Lysophospholipase-like protein 1 is a member of the α/β-hydrolase family. The site considered here is formed largely by loops, with flanking helices and strands, and the binder is a nanobody. All structures and changes in binding described below are computed predictions, not measurements.

The target sequence is: MRTALPARGRPCAGAMGALWARRGRGVAGMAAIRRSVVSPSGRHTASLIFLHGSGDTGQGVRTWIKRILNQDMAFQHIKVIYPTAPARPYTPMNGATSTVWFDRYKICNDCPEHIESIDSMCQGLTDLINNEMKNGITKDRILIGGFSMGGGMAMHLAYRFHQDLAGVFALSSFLNKDSAVYEALKRNESVLPELFQCHGTADELVLYSWGEETNKMLKSLGVPTSLHTFPNLNHELNRTEIEELKTWILKKLPIEAEKSNE

The starting nanobody is: EVQLVESGGGLVQPGGSLRLSCAASGFIADAYAMSWVRQAPGKGLEWIGRIWFSGSTKYNPSLQSLVTISRDNSKNTLYLQMNSLRAEDTATYYCARYDVRIKEFDYWGQGTTVTVSS

The predicted pose of the binder on its target:
Amino acid sequence: MRTALPARGRPCAGAMGALWARRGRGVAGMAAIRRSVVSPSGRHTASLIFLHGSGDTGQGVRTWIKRILNQDMAFQHIKVIYPTAPARPYTPMNGATSTVWFDRYKICNDCPEHIESIDSMCQGLTDLINNEMKNGITKDRILIGGFSMGGGMAMHLAYRFHQDLAGVFALSSFLNKDSAVYEALKRNESVLPELFQCHGTADELVLYSWGEETNKMLKSLGVPTSLHTFPNLNHELNRTEIEELKTWILKKLPIEAEKSNE
Amino acid sequence: EVQLVESGGGLVQPGGSLRLSCAASGFIADAYAMSWVRQAPGKGLEWIGRIWFSGSTKYNPSLQSLVTISRDNSKNTLYLQMNSLRAEDTATYYCARYDVRIKEFDYWGQGTTVTVSS
């Protein structure tokens, strides 16, 4: 089991590993994370956290999904949670405030991660996971994932801090070549949650090759995963993709909760 | 609220060059693609190209050799560079925000007019 804490002297170590100081700026993500929720139509026995892309909001991605499906993505037993990233300065916008899960130096896979903001947001999203657990939902009944930056955030949260989640999904997403996710997984010997990954071949913002490299690396590090390729899809979602995601969600979170809390 | 304001239009001689600007306000950068679109007198809209926050571009193939789209994210401004202008490039030029989630242009500027004549 690995947890990352704000580090002193060593990156993202386990429970009491080395940590290093952040820049001395304020901590993003300390405020309560706002969210839009689609309630289950029956008894709440599972939860899904769906993270939006950079510059969007929870309500924004919910509305997008609703437009694709002509109704909310909804389930008999699963609460669907669409959190909104707290606004923060964003380096690619020359410090302008944006609803982003973490900062980055530029939109590319061949530069360093801004690990301080990623770890700070992992702490904030862990609070959201803990809140679901307080309401009786165990981690093996929680899925997390997202679109674009949101999928990247979900992979960090799951593979570095919550490897006992039911699964992870990433839509049009990537990890940097030197990602802390890969370092965490190199030391892992336990079973990892499955990754459901989708990417369009015509993505002009997040290149398909970046998603492909991410999937290949995660698979080589022991993540059960497959990459679902969508010809001619740009940096966007389509109905076929969302329907396949819904099918996978139901597979991971079956309605009768036949899995134990173990 | 999002506002888009084009500038830089005017009269230019054939063979000349012109750079148009689109100042955005209320713009939230990388969730959307920004586009340039033109409308010649009496004609329909013609898509010129688009640019993402990352700088990645895509062009109308028929115009690709004549135009370059760029952006300055620190100023929240996008540009259209046009070279070797001809009379047929006379048009009103618009910047517009393309929302991939609805597959439509959801905000338009008022346009700036370019006239190419001797």

Residues are numbered sequentially along each chain, without an antibody numbering scheme. In the starting model, binder CDR2 gathers R50, W52, S56 and K58 around target E204, while binder F53 lies against target P92, M93 and I107. D30 of CDR1 hydrogen-bonds to target S54. In CDR3, R101 forms a salt bridge with target D56 and rests on target W64. Each candidate is compared with the reference, the best design so far, which is initially the starting nanobody.

The first candidate changes the binder by S to E at position 56, in CDR2, and what follows for predicted binding is severe impairment. In the reference, this serine hydrogen-bonds to the backbone of target E204, whereas the candidate cannot be placed reliably on the target. Glutamate lacks the hydroxyl donor and would bring a negative charge close to an acidic loop, either of which could account for the loss.

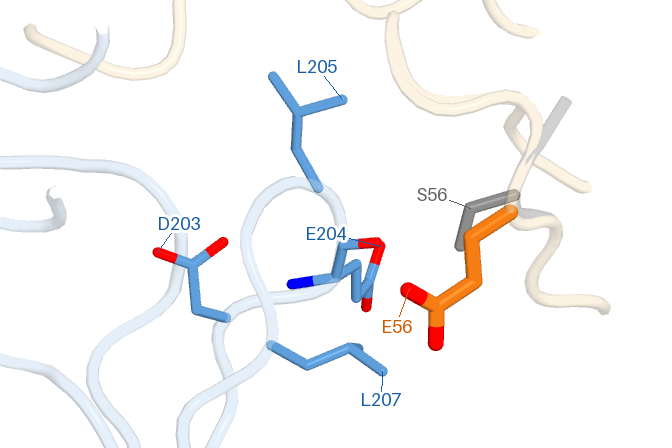
S to E at binder position 56 beside target D203, E204, L205 and L207, with the old side chain gray, the new one orange and target residues blue. Only one of the repeated predictions is pictured each time, with dashes for its possible hydrogen bonds; only those that persist from model to model count as bonds in the text.

For modelled binding, A to S at position 29 in CDR1 is beneficial. The alanine has no persistent contact, but the serine sits against target G55, and neighbouring binder I28 gains a contact with target M93. A small polar side chain appears to suit this close approach to a glycine-containing loop. The candidate becomes the reference.

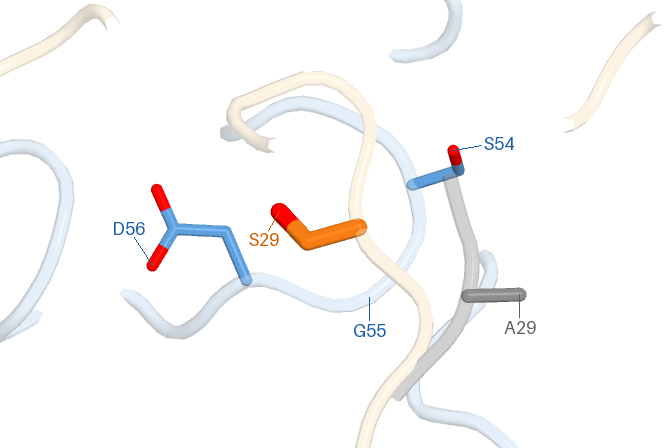
A to S at binder position 29, with target S54, G55 and D56.

For S to T at position 29, S to M at position 54 and S to N at position 56 together, the model returns greatly impaired binding. The three serines contact target G55, I107 and the E204 backbone, respectively, and no dependable arrangement emerges once they are replaced. Every replacement is larger, so crowding is plausible, although no single substitution can be blamed.

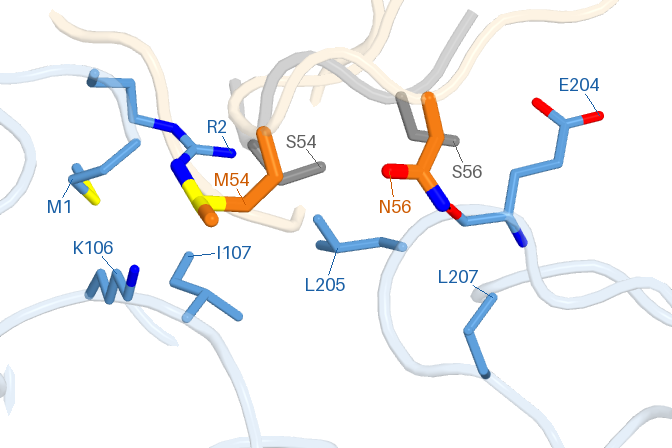
S to M at binder position 54 and S to N at position 56, with target residues including K106, I107, E204 and L205.

Against the reference, the candidate with R to N at position 50, R to I at position 101 and I to Y at position 102 ranks far lower for predicted binding. The arginines form salt bridges with target E204 and D56, and the isoleucine leans on target R67. The candidate's placement is uncertain. Removing both charge pairs is a likely cause, though the tyrosine's effect cannot be separated.

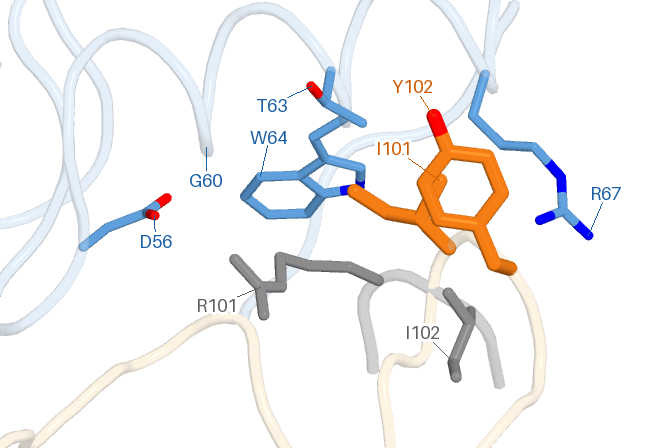
R to I at binder position 101 and I to Y at position 102, with target residues including D56, W64 and R67.

In silico, F to I at position 53 in CDR2 should raise affinity. The phenylalanine touches target P92, M93 and I107, of which the isoleucine keeps only M93, while binder V100 gains a contact with target W64. The reduced local contact does not itself explain the gain; perhaps the smaller hydrophobic group lets the other loops settle better. The substitution joins S29 in the reference.

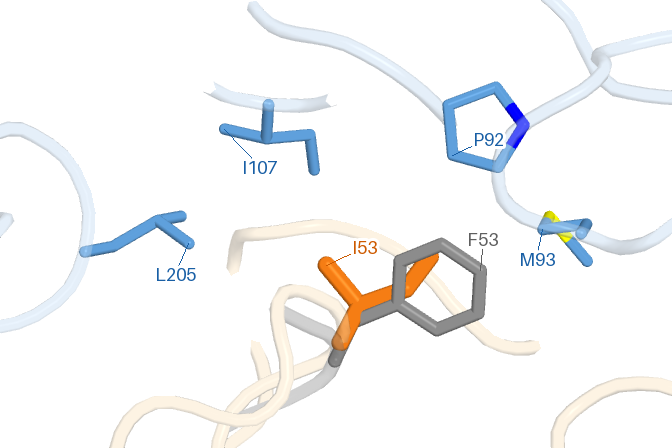
F to I at binder position 53, with target P92, M93, I107 and L205.

The binder is next changed by V to I at position 100, in CDR3, with no net effect on predicted binding. Valine rests on target W64, whereas isoleucine lies along target N234, H235 and E236, and binder W52 loses its contact with H235. The added methylene seems to exchange one set of contacts for another of similar worth, and the reference keeps valine.

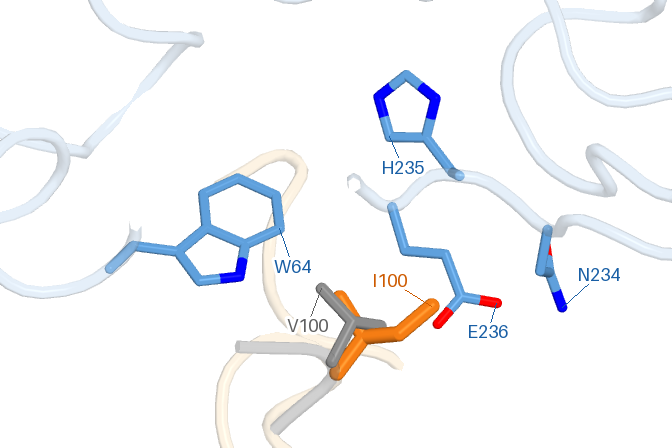
V to I at binder position 100, with target W64, N234, H235 and E236.

S to A at position 29, which restores the starting residue, is very harmful to computed binding. The serine lies against target G55, and without it the model settles on no clear binding mode. Because only a hydroxyl is removed, the result suggests that this group helps seat CDR1, at least with isoleucine at position 53.

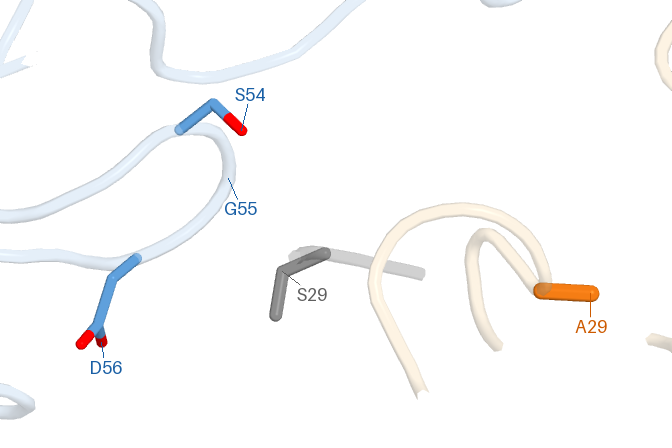
S to A at binder position 29, with target S54, G55 and D56.

The prediction for F to K at position 27, D to Y at position 30 and R to F at position 101 is sharply impaired binding. Position 27 has no stable contact before or after. The aspartate hydrogen-bonds to target S54 and S148; the tyrosine keeps a bond to the S54 backbone but otherwise presses against target G53, S54, D56, W64 and F147. The phenylalanine meets target R67 and I68, giving up arginine's salt bridge with D56. The nanobody shifts, separating binder S29 from target G55 and binder W52 from target E204. New aromatic packing apparently cannot repay the lost polar interactions, although the substitutions are not tested apart.

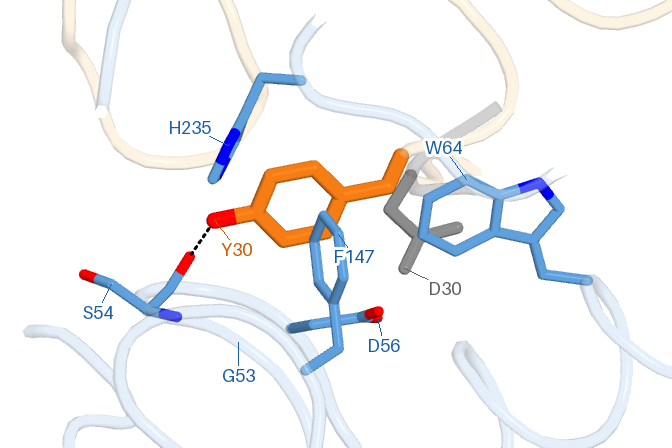
D to Y at binder position 30, with target residues including S54, D56, W64 and F147.

Compared with the reference, the candidate carrying R to K at position 50, S to M at position 54 and V to W at position 100 ranks much lower for modelled binding. Lysine preserves the salt bridge with target E204, methionine touches target L205 as well as I107, and tryptophan exchanges target W64 for N234 and E236. Binder K58 even gains a salt bridge with E204, and binder I28 reaches target A96. These contacts do not explain the result, a reminder that a busier interface need not be a better one.

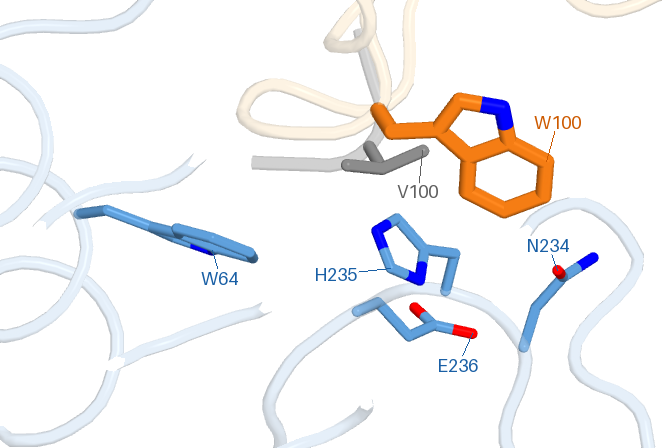
V to W at binder position 100, with target W64, N234, H235 and E236.

By computation, R to W at position 101 should lower affinity greatly. Arginine both pairs with target D56 and lies against target W64, while the tryptophan candidate has no trustworthy docked position. An indole offers packing surface but no positive charge, which suggests that packing alone is insufficient here.

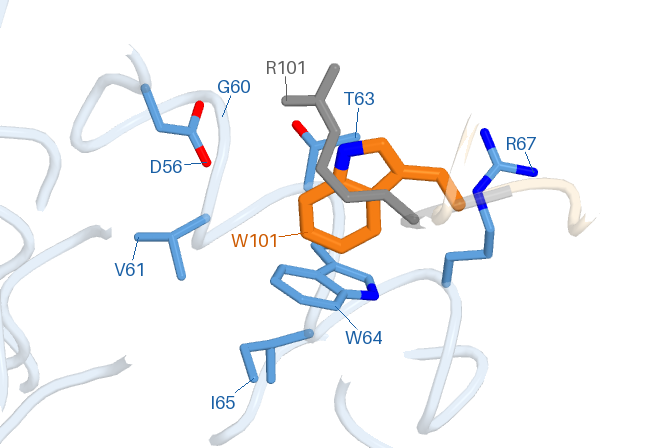
R to W at binder position 101, with target residues including D56, G60, W64 and R67.

When the binder is changed by S to L at position 29, a large predicted impairment follows. Serine fits against target G55, but with leucine the complex is poorly defined. Leucine is bulkier and cannot hydrogen-bond through its side chain. Since the small alanine also trails serine, the position probably rewards polarity as well as compactness.

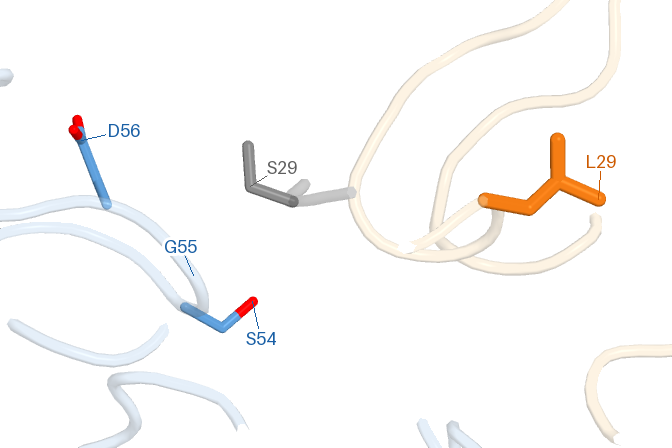
S to L at binder position 29, with target S54, G55 and D56.

For predicted binding, V to A at position 100 is harmful. Alanine gives up valine's contact with target W64 and only grazes target H235 and E236, while binder W52 no longer rests on H235. Isoleucine costs the same W52 contact without a penalty, so the likely difference is that a methyl group supplies too little packing in return.

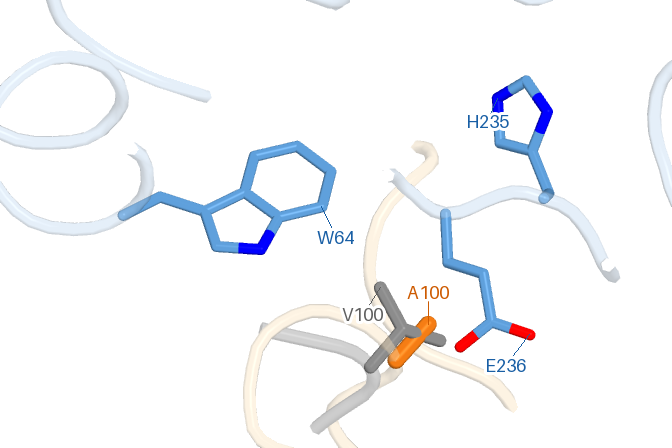
V to A at binder position 100, with target W64, H235 and E236.

The model's result for R to N at position 101 is heavily impaired binding. No convincing complex replaces the one in which arginine engages target D56 and W64. Asparagine is polar but short and neutral. Taken with the tryptophan result, this points to a need for positive charge combined with reach.

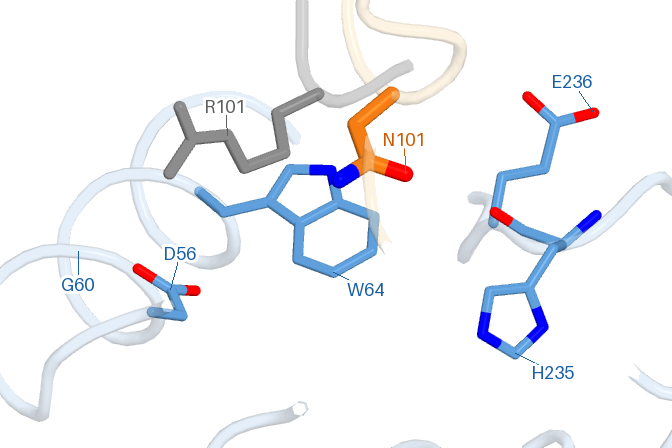
R to N at binder position 101, with target residues including D56, G60 and W64.

Set against the reference, the candidate with D to N at position 30 ranks lower for computed binding. Asparagine retains the main-chain hydrogen bond with target S54 and the packing on target S54 and L205. It loses the aspartate's other hydrogen bonds, to the backbone and side chain of S54 and to target S148. As the two residues are nearly identical in shape, the carboxylate, a stronger acceptor, is probably what matters.

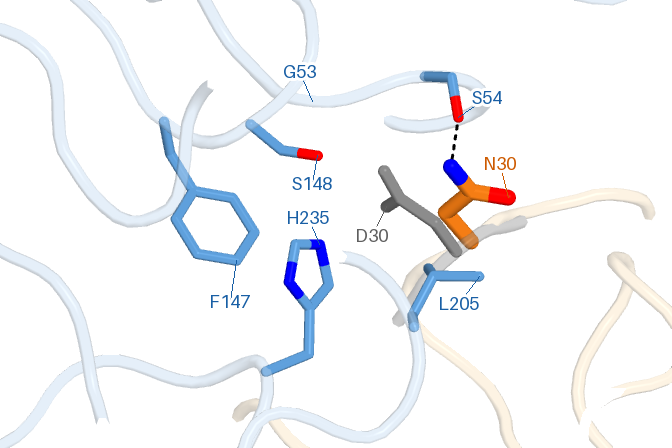
D to N at binder position 30, with target residues including S54, S148 and L205.

In silico, M to I at position 34, V to I at position 100 and K to S at position 103 should together raise affinity. Position 34, in CDR1, has no lasting target contact in either form, and position 103, in CDR3, loses only a marginal one with target E236. I100 now keeps target W64 while also reaching F147, H235 and E236. Binder I28 gains packing on target A96 and a backbone hydrogen bond to target S98, although binder D30 loses its bond to the side chain of target S54. Isoleucine at position 100 is neutral alone, so credit belongs to the combination, which may subtly reposition the loops. All three substitutions are kept.

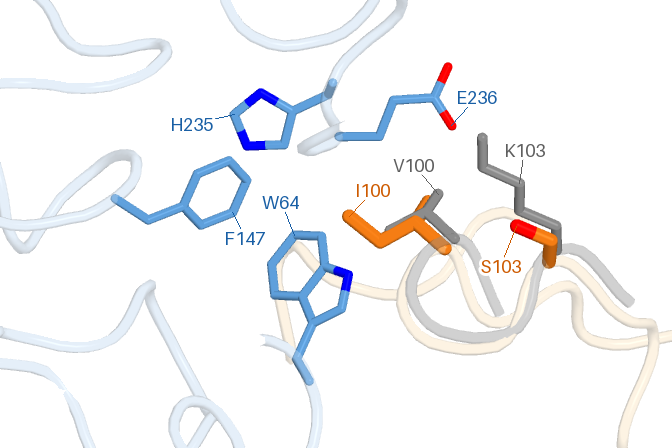
V to I at binder position 100 and K to S at position 103, with target W64, F147, H235 and E236.

This candidate is the best design overall, with a confidently modelled interface and predicted binding far better than that of the starting nanobody. It differs from the start by S29, I34, I53, I100 and S103.

Its sequence is: EVQLVESGGGLVQPGGSLRLSCAASGFISDAYAISWVRQAPGKGLEWIGRIWISGSTKYNPSLQSLVTISRDNSKNTLYLQMNSLRAEDTATYYCARYDIRISEFDYWGQGTTVTVSS

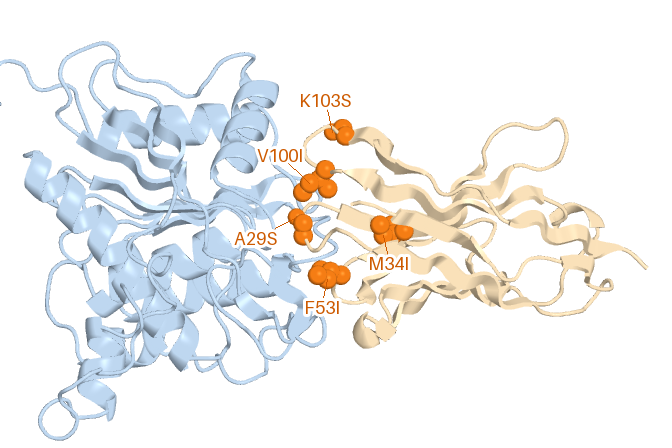
The whole final complex, with the target pale blue, the binder pale orange and the side chains that differ from the start as orange spheres.

The predictions favor a binder that meets this target at three polar anchors. In CDR1, these are a serine at position 29 against target S54 and G55, and an aspartate at position 30 bonding to target S54 and S148. In CDR3, an arginine at position 101 spans target D56 and W64. In CDR2, R50, W52, S56 and K58 surround target E204, although only position 56 of this group is tested alone.

Around these anchors, the models prefer medium-sized, branched hydrophobic residues: isoleucine at position 53 against target M93 and I107, and valine or isoleucine at position 100 near target W64 and H235. Binder I28 and I102 add further packing, while I34 and S103 are supported only in combination with I100. The predictions disfavor glutamate at position 56, nonpolar residues at position 29, loss of charge at position 30 or 101, and truncation to alanine at position 100. Every candidate that introduces an aromatic side chain also fares much worse, mostly alongside other substitutions, which suggests that matched polarity and close fit count for more at this site than added bulk.